# Fitting a nanobody to the helical face of a carrier domain

The surface this nanobody covers is a mostly helical patch on a carrier domain-containing protein from Actinomycetes. Small and hydrophobic residues make up much of it, and glutamates line one edge.

Target sequence: MEHTTPDADTADLYGRAVATIADSLAKAMQVDAVTITENSRLFDELGLDSTTVLGLLMTIEEELGMEFDTDDLEQHHFETVGSLAALVREQAGEQAGA

Starting nanobody: QVQLQESGGGLVQAGGSLRLSCAASGNSFSTLFFGWYRQAPGKEREFVAAISTRGRTLYADSVKGRFTISRDNAKNTVYLQMNSLKPEDTAVYYCASLLVGYWGQGTQVTVSS

Here is the predicted structure of the unmutated complex.
Amino acid sequence: MEHTTPDADTADLYGRAVATIADSLAKAMQVDAVTITENSRLFDELGLDSTTVLGLLMTIEEELGMEFDTDDLEQHHFETVGSLAALVREQAGEQAGA
Amino acid sequence: QVQLQESGGGLVQAGGSLRLSCAASGNSFSTLFFGWYRQAPGKEREFVAAISTRGRTLYADSVKGRFTISRDNAKNTVYLQMNSLKPEDTAVYYCASLLVGYWGQGTQVTVSS
Repeated sequence: MEHTTPDADTADLYGRAVATIADSLAKAMQVDAVTITENSRLFDELGLDSTTVLGLLMTIEEELGMEFDTDDLEQHHFETVGSLAALVREQAGEQAGA
Repeated sequence: QVQLQESGGGLVQAGGSLRLSCAASGNSFSTLFFGWYRQAPGKEREFVAAISTRGRTLYADSVKGRFTISRDNAKNTVYLQMNSLKPEDTAVYYCASLLVGYWGQGTQVTVSS
């Protein structure tokens, strides 16, 4: 089964996005992925800068097979791992590439 | 642990071209995403271009169609081909590894009218 219905994939996609983000950051920071949770703050706690954020977005696109609409990115999308995962769910669920 | 060194900057007349190089030393080059950023005097550093491990590229709107980012994994080198240069492209250009956050020292590009 290569894909599922949009509604089911959208709900499940949040959890997959959290895992992808956590795994990517754990490798970059050389920590165990279990220490990074959906409530982890990207800038204040994990110390991300603009290059780390851009690399994370490109990793998500490659791993999850989606494309971000960079014109629609806002600061609140990057507060926590969970807020970024919610953006992934929102934009991938649209599939319009808007 | 990656060290980045830019080269290829210089003085060029408007409409001209330059090719910047970013040599990476250390391991894991092929697993890293890279980007070019630039900073003009008195301005914030701004994104120019990025390239993924699979060669997908992303560009700032101000450089689309004029600049091309590329990579050569065999030479551990990232390139920025800059064509149709304008005075507003004058800046220090920096190479960076994305996600892991390593930066080069920068190379000056000056475009004269």

Numbering runs sequentially along each chain rather than by an antibody scheme. The binder's CDR3 lies over target A28, T51, L54, G55 and L56, its CDR1 meets target M58, T59 and E62, and its CDR2 faces target E61, E62 and E67.

All structures and binding changes here are computed predictions, not experimental observations. Each candidate is built from the best design so far, called the baseline, and compared with it.

## CDR3 and CDR2 across the helical face

Does L98I compromise binding relative to the baseline? Yes, predicted binding falls sharply. Binder L98 rests against target T51, L54 and G55, whereas the isoleucine version cannot be placed reliably. Isoleucine is just as hydrophobic but branches closer to the backbone, so shape probably matters here.

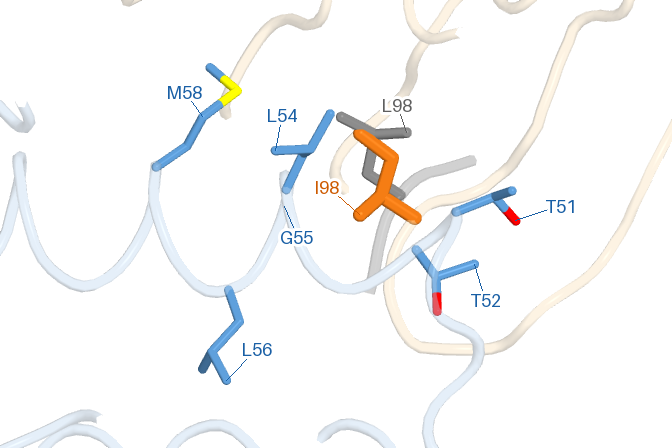
L98I is shown with the old side chain in gray, the new in orange, and target T51, L54, G55 and their neighbors in blue. These views use one predicted model apiece and draw its polar contacts as dashes; the discussion ignores those that don't recur across predictions.

Should I51L be avoided? Not necessarily; it is neutral in the model. Either side chain only grazes target M58, which may explain the tolerance. The backbone of binder T53 gains a hydrogen bond to target E62 without evident benefit, and the baseline keeps I51.

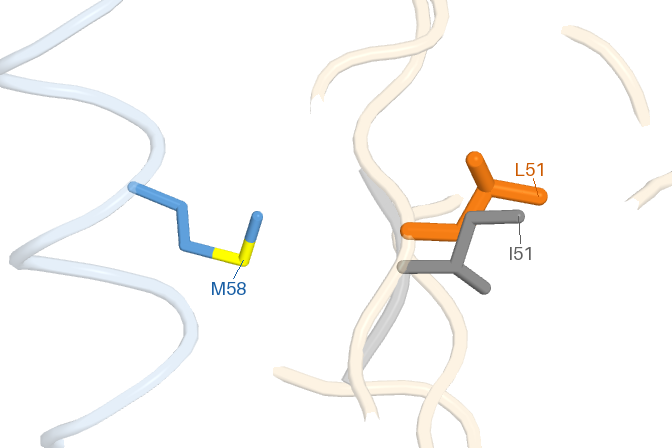
I51L is shown beside target M58.

Which way does affinity move with R56K? It is predicted to stay put. Lysine preserves arginine's salt bridges to target E61 and E67, suggesting that positive charge is the main requirement. Close packing with E67 is lost, as is binder V100's contact with target A28. R56 stays.

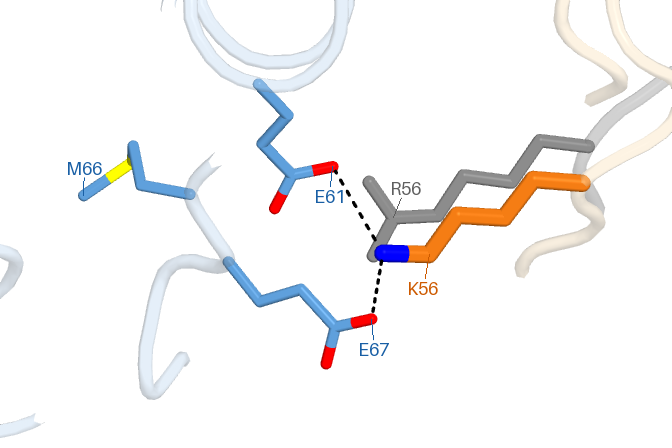
R56K is shown with target E61, M66 and E67.

What does S52L/L99Y do to affinity? It lowers predicted affinity severely, leaving no dependable bound arrangement. Leucine lacks the hydroxyl with which binder S52 bonds to target E62, and tyrosine may be too large for L99's place among target A28, G55 and L56. Either change could be responsible.

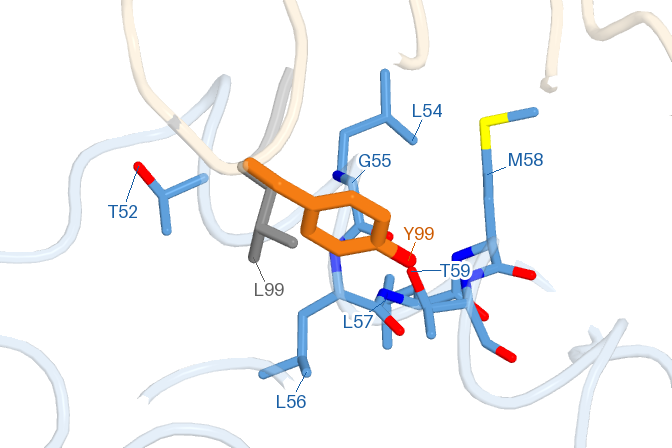
L99Y is laid onto the earlier design's pose, near target T52, G55, L56 and T59.

Does L58Y weaken binding? No, it is predicted to match the baseline. Binder L58 only brushes target L54, while tyrosine reaches target M58 and hydrogen-bonds to E61. Meanwhile, binder L98 trades contact with target G55 for M58. The new contacts bring no net gain, and the substitution is left behind.

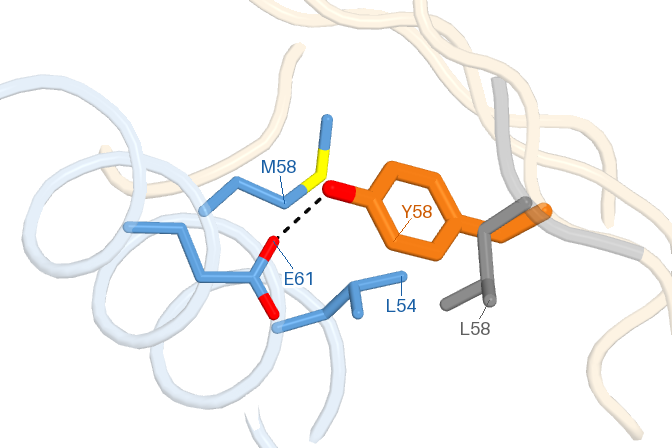
L58Y is shown with target L54, M58 and E61.

Is I51N one to avoid? Not necessarily; computed binding is about the same. Asparagine skims target M58 as isoleucine does, and binder L58 also settles against M58. Position 51 seems peripheral enough to accept a polar side chain. The baseline is unchanged.

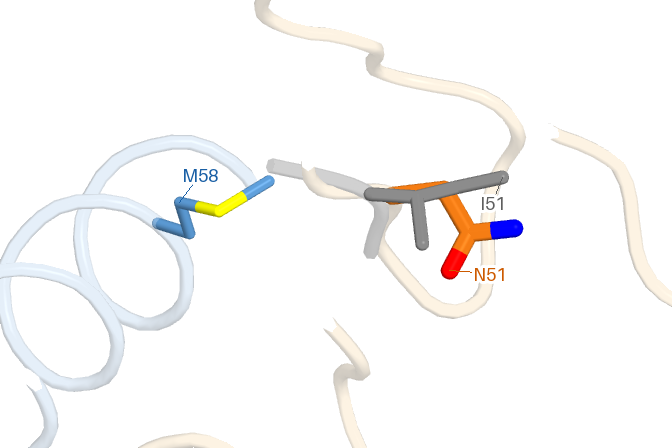
I51N is shown beside target M58.

Where does affinity go with R54S/L99R? Steeply downward, in the prediction. In the baseline, binder R54 lies against target E62 and bonds to its backbone, while L99 occupies a nonpolar site. The candidate has no trustworthy placement, and this pair alone cannot separate shortening one side chain from charging the other.

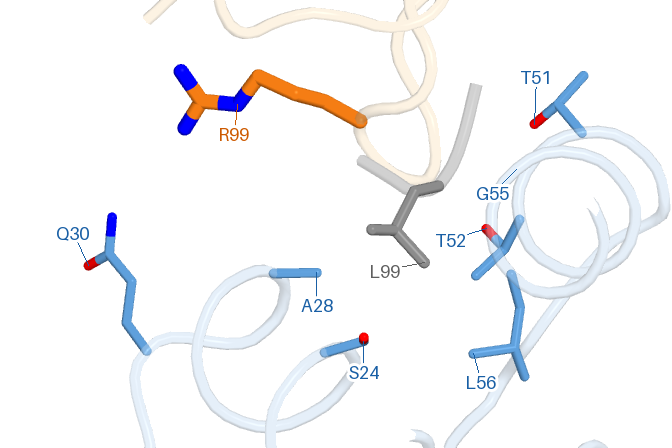
L99R from this pair is laid onto the earlier design's pose, near target A28, Q30, G55 and L56.

What does L99R do on its own? It greatly lowers predicted affinity, again with no reliable placement, so the drop does not require R54S. A long, charged arginine probably cannot replace leucine against target A28, G55 and L56, none of which offers a countercharge.

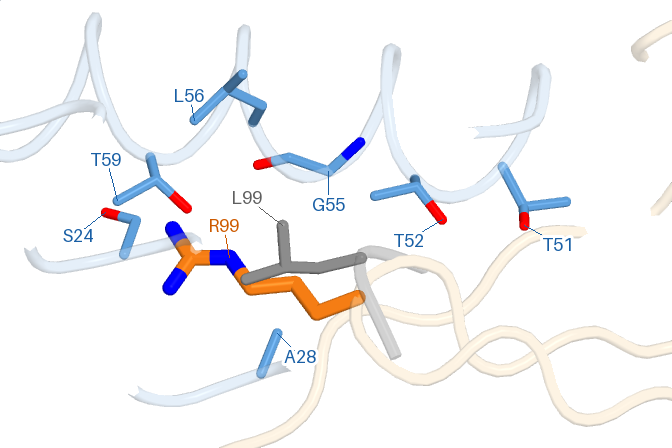
L99R alone is laid onto the earlier design's pose, near target A28, G55, L56 and T59.

Does S97Y compromise binding? Yes, modelled binding weakens and the bound arrangement becomes uncertain. Binder S97 has no lasting contact with the target, so lost contacts do not explain this. A bulky ring might disturb the loop that presents L98 and L99.

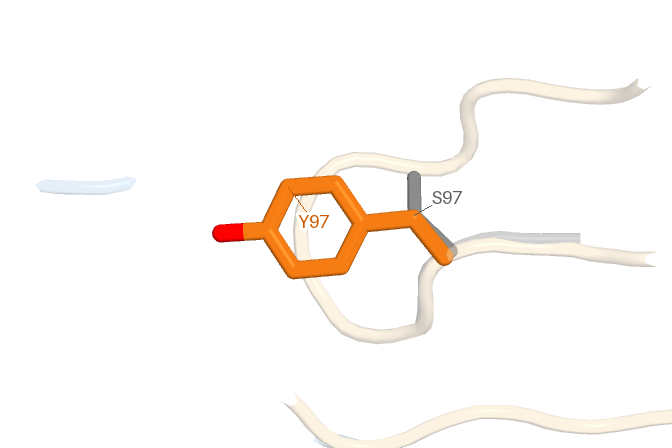
S97Y is shown with no target residue close enough to draw.

Should R56T/L98V be avoided? Yes, predicted binding drops heavily, and no convincing complex emerges. Threonine removes the charge that pairs with target E61 and E67, while valine shortens the side chain facing target T51, L54 and G55. Both are plausible causes. The starting design remains the baseline.

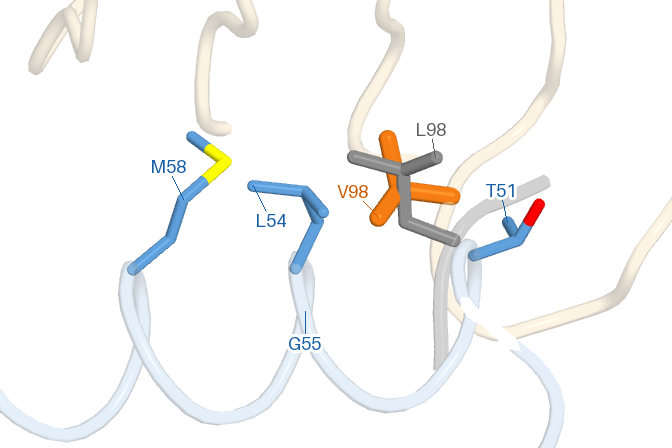
L98V is shown with target T51, L54, G55 and M58.

## The loops around target T59, E62 and A28

In which direction does affinity move with F33H? Upward, the model predicts. Binder F33 leans on target M58, T59 and E62; histidine sits against G55 and M58 and hydrogen-bonds to T59. It probably suits this partly polar spot by combining a flat ring with hydrogen-bonding nitrogens. Binder S52 also gains contact with target M58, while V100 loses target A28. H33 enters the baseline.

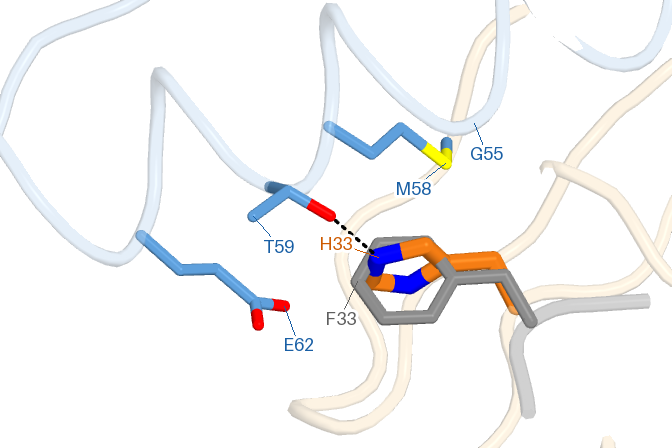
F33H is shown with target G55, M58, T59 and E62.

What does T53S do to affinity? It raises predicted affinity and is carried forward. Serine keeps threonine's hydrogen bond to target E62, and binder R54 regains the bond to E62's backbone that it has in the starting design. Dropping the methyl group may let the loop settle more comfortably around the glutamate.

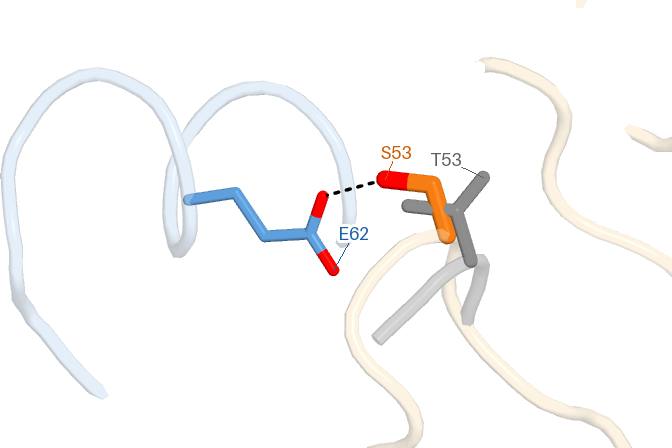
T53S is shown beside target E62.

Does S28G/V100Y compromise binding? No, it is a predicted improvement, and both substitutions join the baseline. Binder position 28 makes no consistent contact before or after. Y100 lies against target A28, as valine does in the starting design, and binder Y37 gains a hydrogen bond to target T51. The larger ring may cover A28 better, or glycine may relax CDR1, but neither change is tested alone.

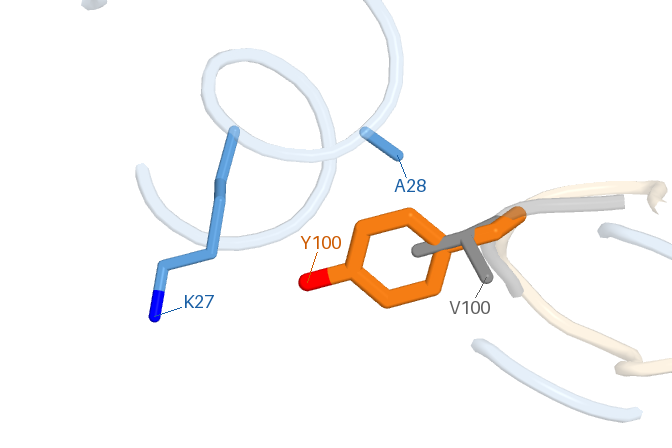
V100Y is shown with target K27 and A28.

## The nonpolar patch and the acidic rim

Is L99T best avoided? Yes, predicted binding drops. Leucine spans target A28, G55 and L56, but the shorter, more polar threonine scarcely reaches A28. Binder Y37 also loses its hold on target T51, and L98 loses G55, suggesting that L99 helps seat the surrounding interface.

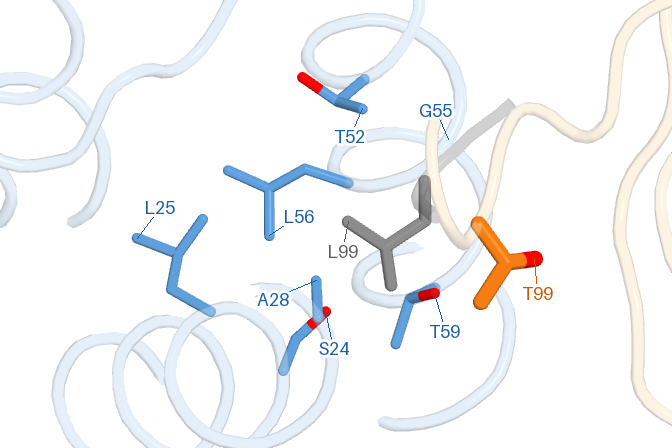
L99T is shown with target A28, G55, L56 and nearby residues.

Which way does R56K/L99V move affinity? Downward, by the prediction. Lysine keeps the salt bridge to target E61 but not E67, valine only grazes target A28 and T52, and binder S53's backbone loses its bond to target E62. Since R56K alone is neutral on an earlier baseline, valine's short reach is the likelier cause.

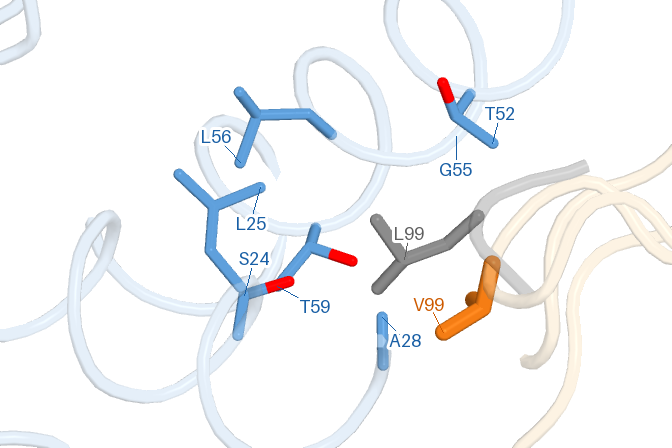
L99V is shown with target A28, T52, G55 and L56.

How does S53I affect affinity? It lowers the computed affinity. Binder S53 hydrogen-bonds to target E62 through both backbone and side chain, while isoleucine makes only glancing contact. Neighboring binder S52 loses its bond to E62 too, so a bulky hydrophobe appears to disrupt the loop's fit around the carboxylate.

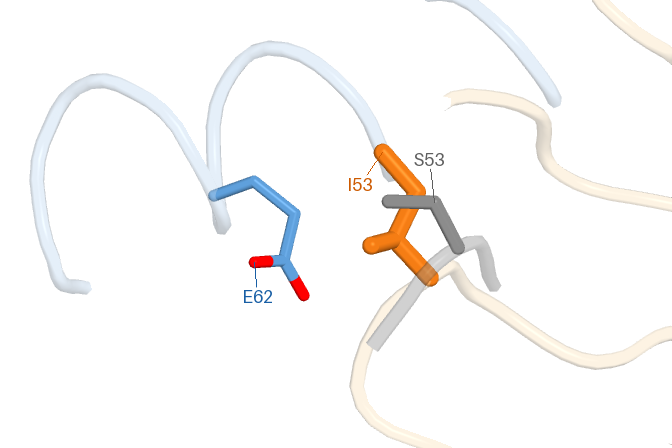
S53I is shown beside target E62.

Does S53R/L98I set binding back? Yes, by a large predicted margin. Arginine replaces serine's hydrogen bonds with a salt bridge to target E62, and isoleucine touches target T51 as well as L54 and G55. These contacts do not explain the loss, though the earlier result for L98I alone makes it a suspect.

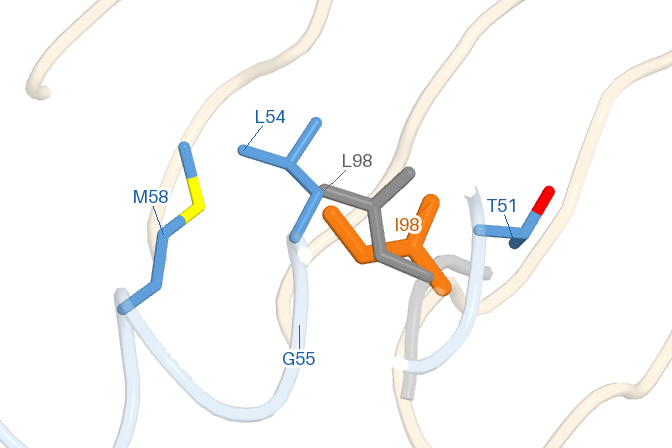
L98I from this pair is shown with target T51, L54, G55 and M58.

Should S53K be avoided? Yes, binding is expected to weaken. Lysine lies along target E62 and forms a salt bridge with target E63, but gives up serine's hydrogen bonds. Complementary charge apparently cannot make up for a small residue's close fit.

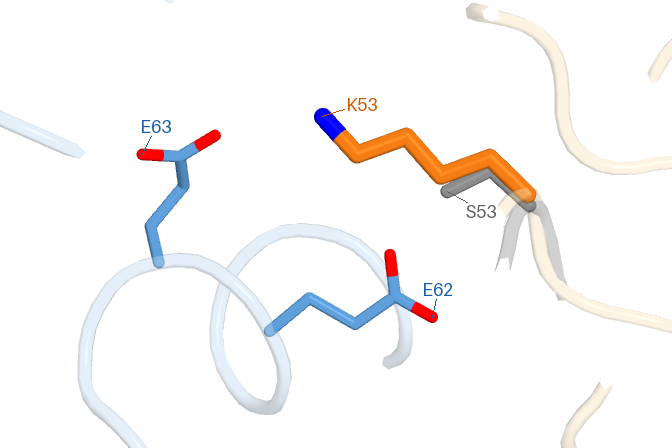
S53K is shown with target E62 and E63.

Where does affinity go with S53A? Essentially nowhere, in the model. Alanine hardly contacts target E62 and lacks serine's hydrogen bonds, yet does about as well. Taken with the threonine, isoleucine and lysine results, this suggests that small size matters more here than the hydroxyl. The baseline keeps S53.

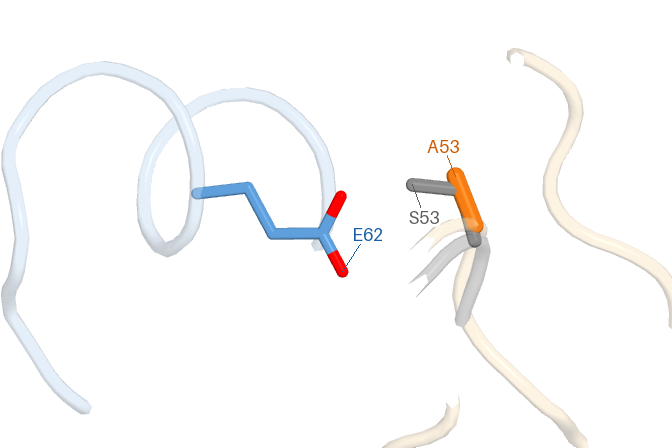
S53A is shown beside target E62.

## The interface as a whole

The best design is S28G/F33H/T53S/V100Y. It is predicted to bind far better than the starting nanobody, with moderate confidence in the modelled interface.

Final nanobody: QVQLQESGGGLVQAGGSLRLSCAASGNGFSTLHFGWYRQAPGKEREFVAAISSRGRTLYADSVKGRFTISRDNAKNTVYLQMNSLKPEDTAVYYCASLLYGYWGQGTQVTVSS

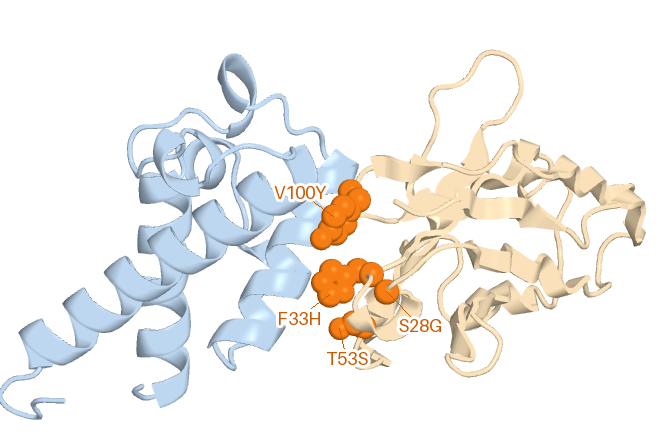
The final complex is shown with the target pale blue, the binder pale orange, and side chains that differ from the start as orange spheres.

On the nonpolar patch, the predictions favor leucines at binder positions 98 and 99, covering target L54, G55, L56 and A28. Every candidate that replaces either one fares worse, even with another hydrophobic residue. Binder Y100 adjoins them at target A28 and is favored together with G28. Framework residues Y37, F47 and W103 support the contact at target T51 and L54, though they are never varied.

Toward the acidic rim, the predictions favor histidine at binder position 33 to bond with target T59, and a small serine or alanine at 53, between the S52 and R54 that hold target E62. Binder position 56 appears suited to a positive charge facing target E61 and E67, while 51 and 58 tolerate the changes tried. The predictions argue against bulky side chains at binder positions 53 and 97, branching near the backbone at 98 or 99, and arginine at 99.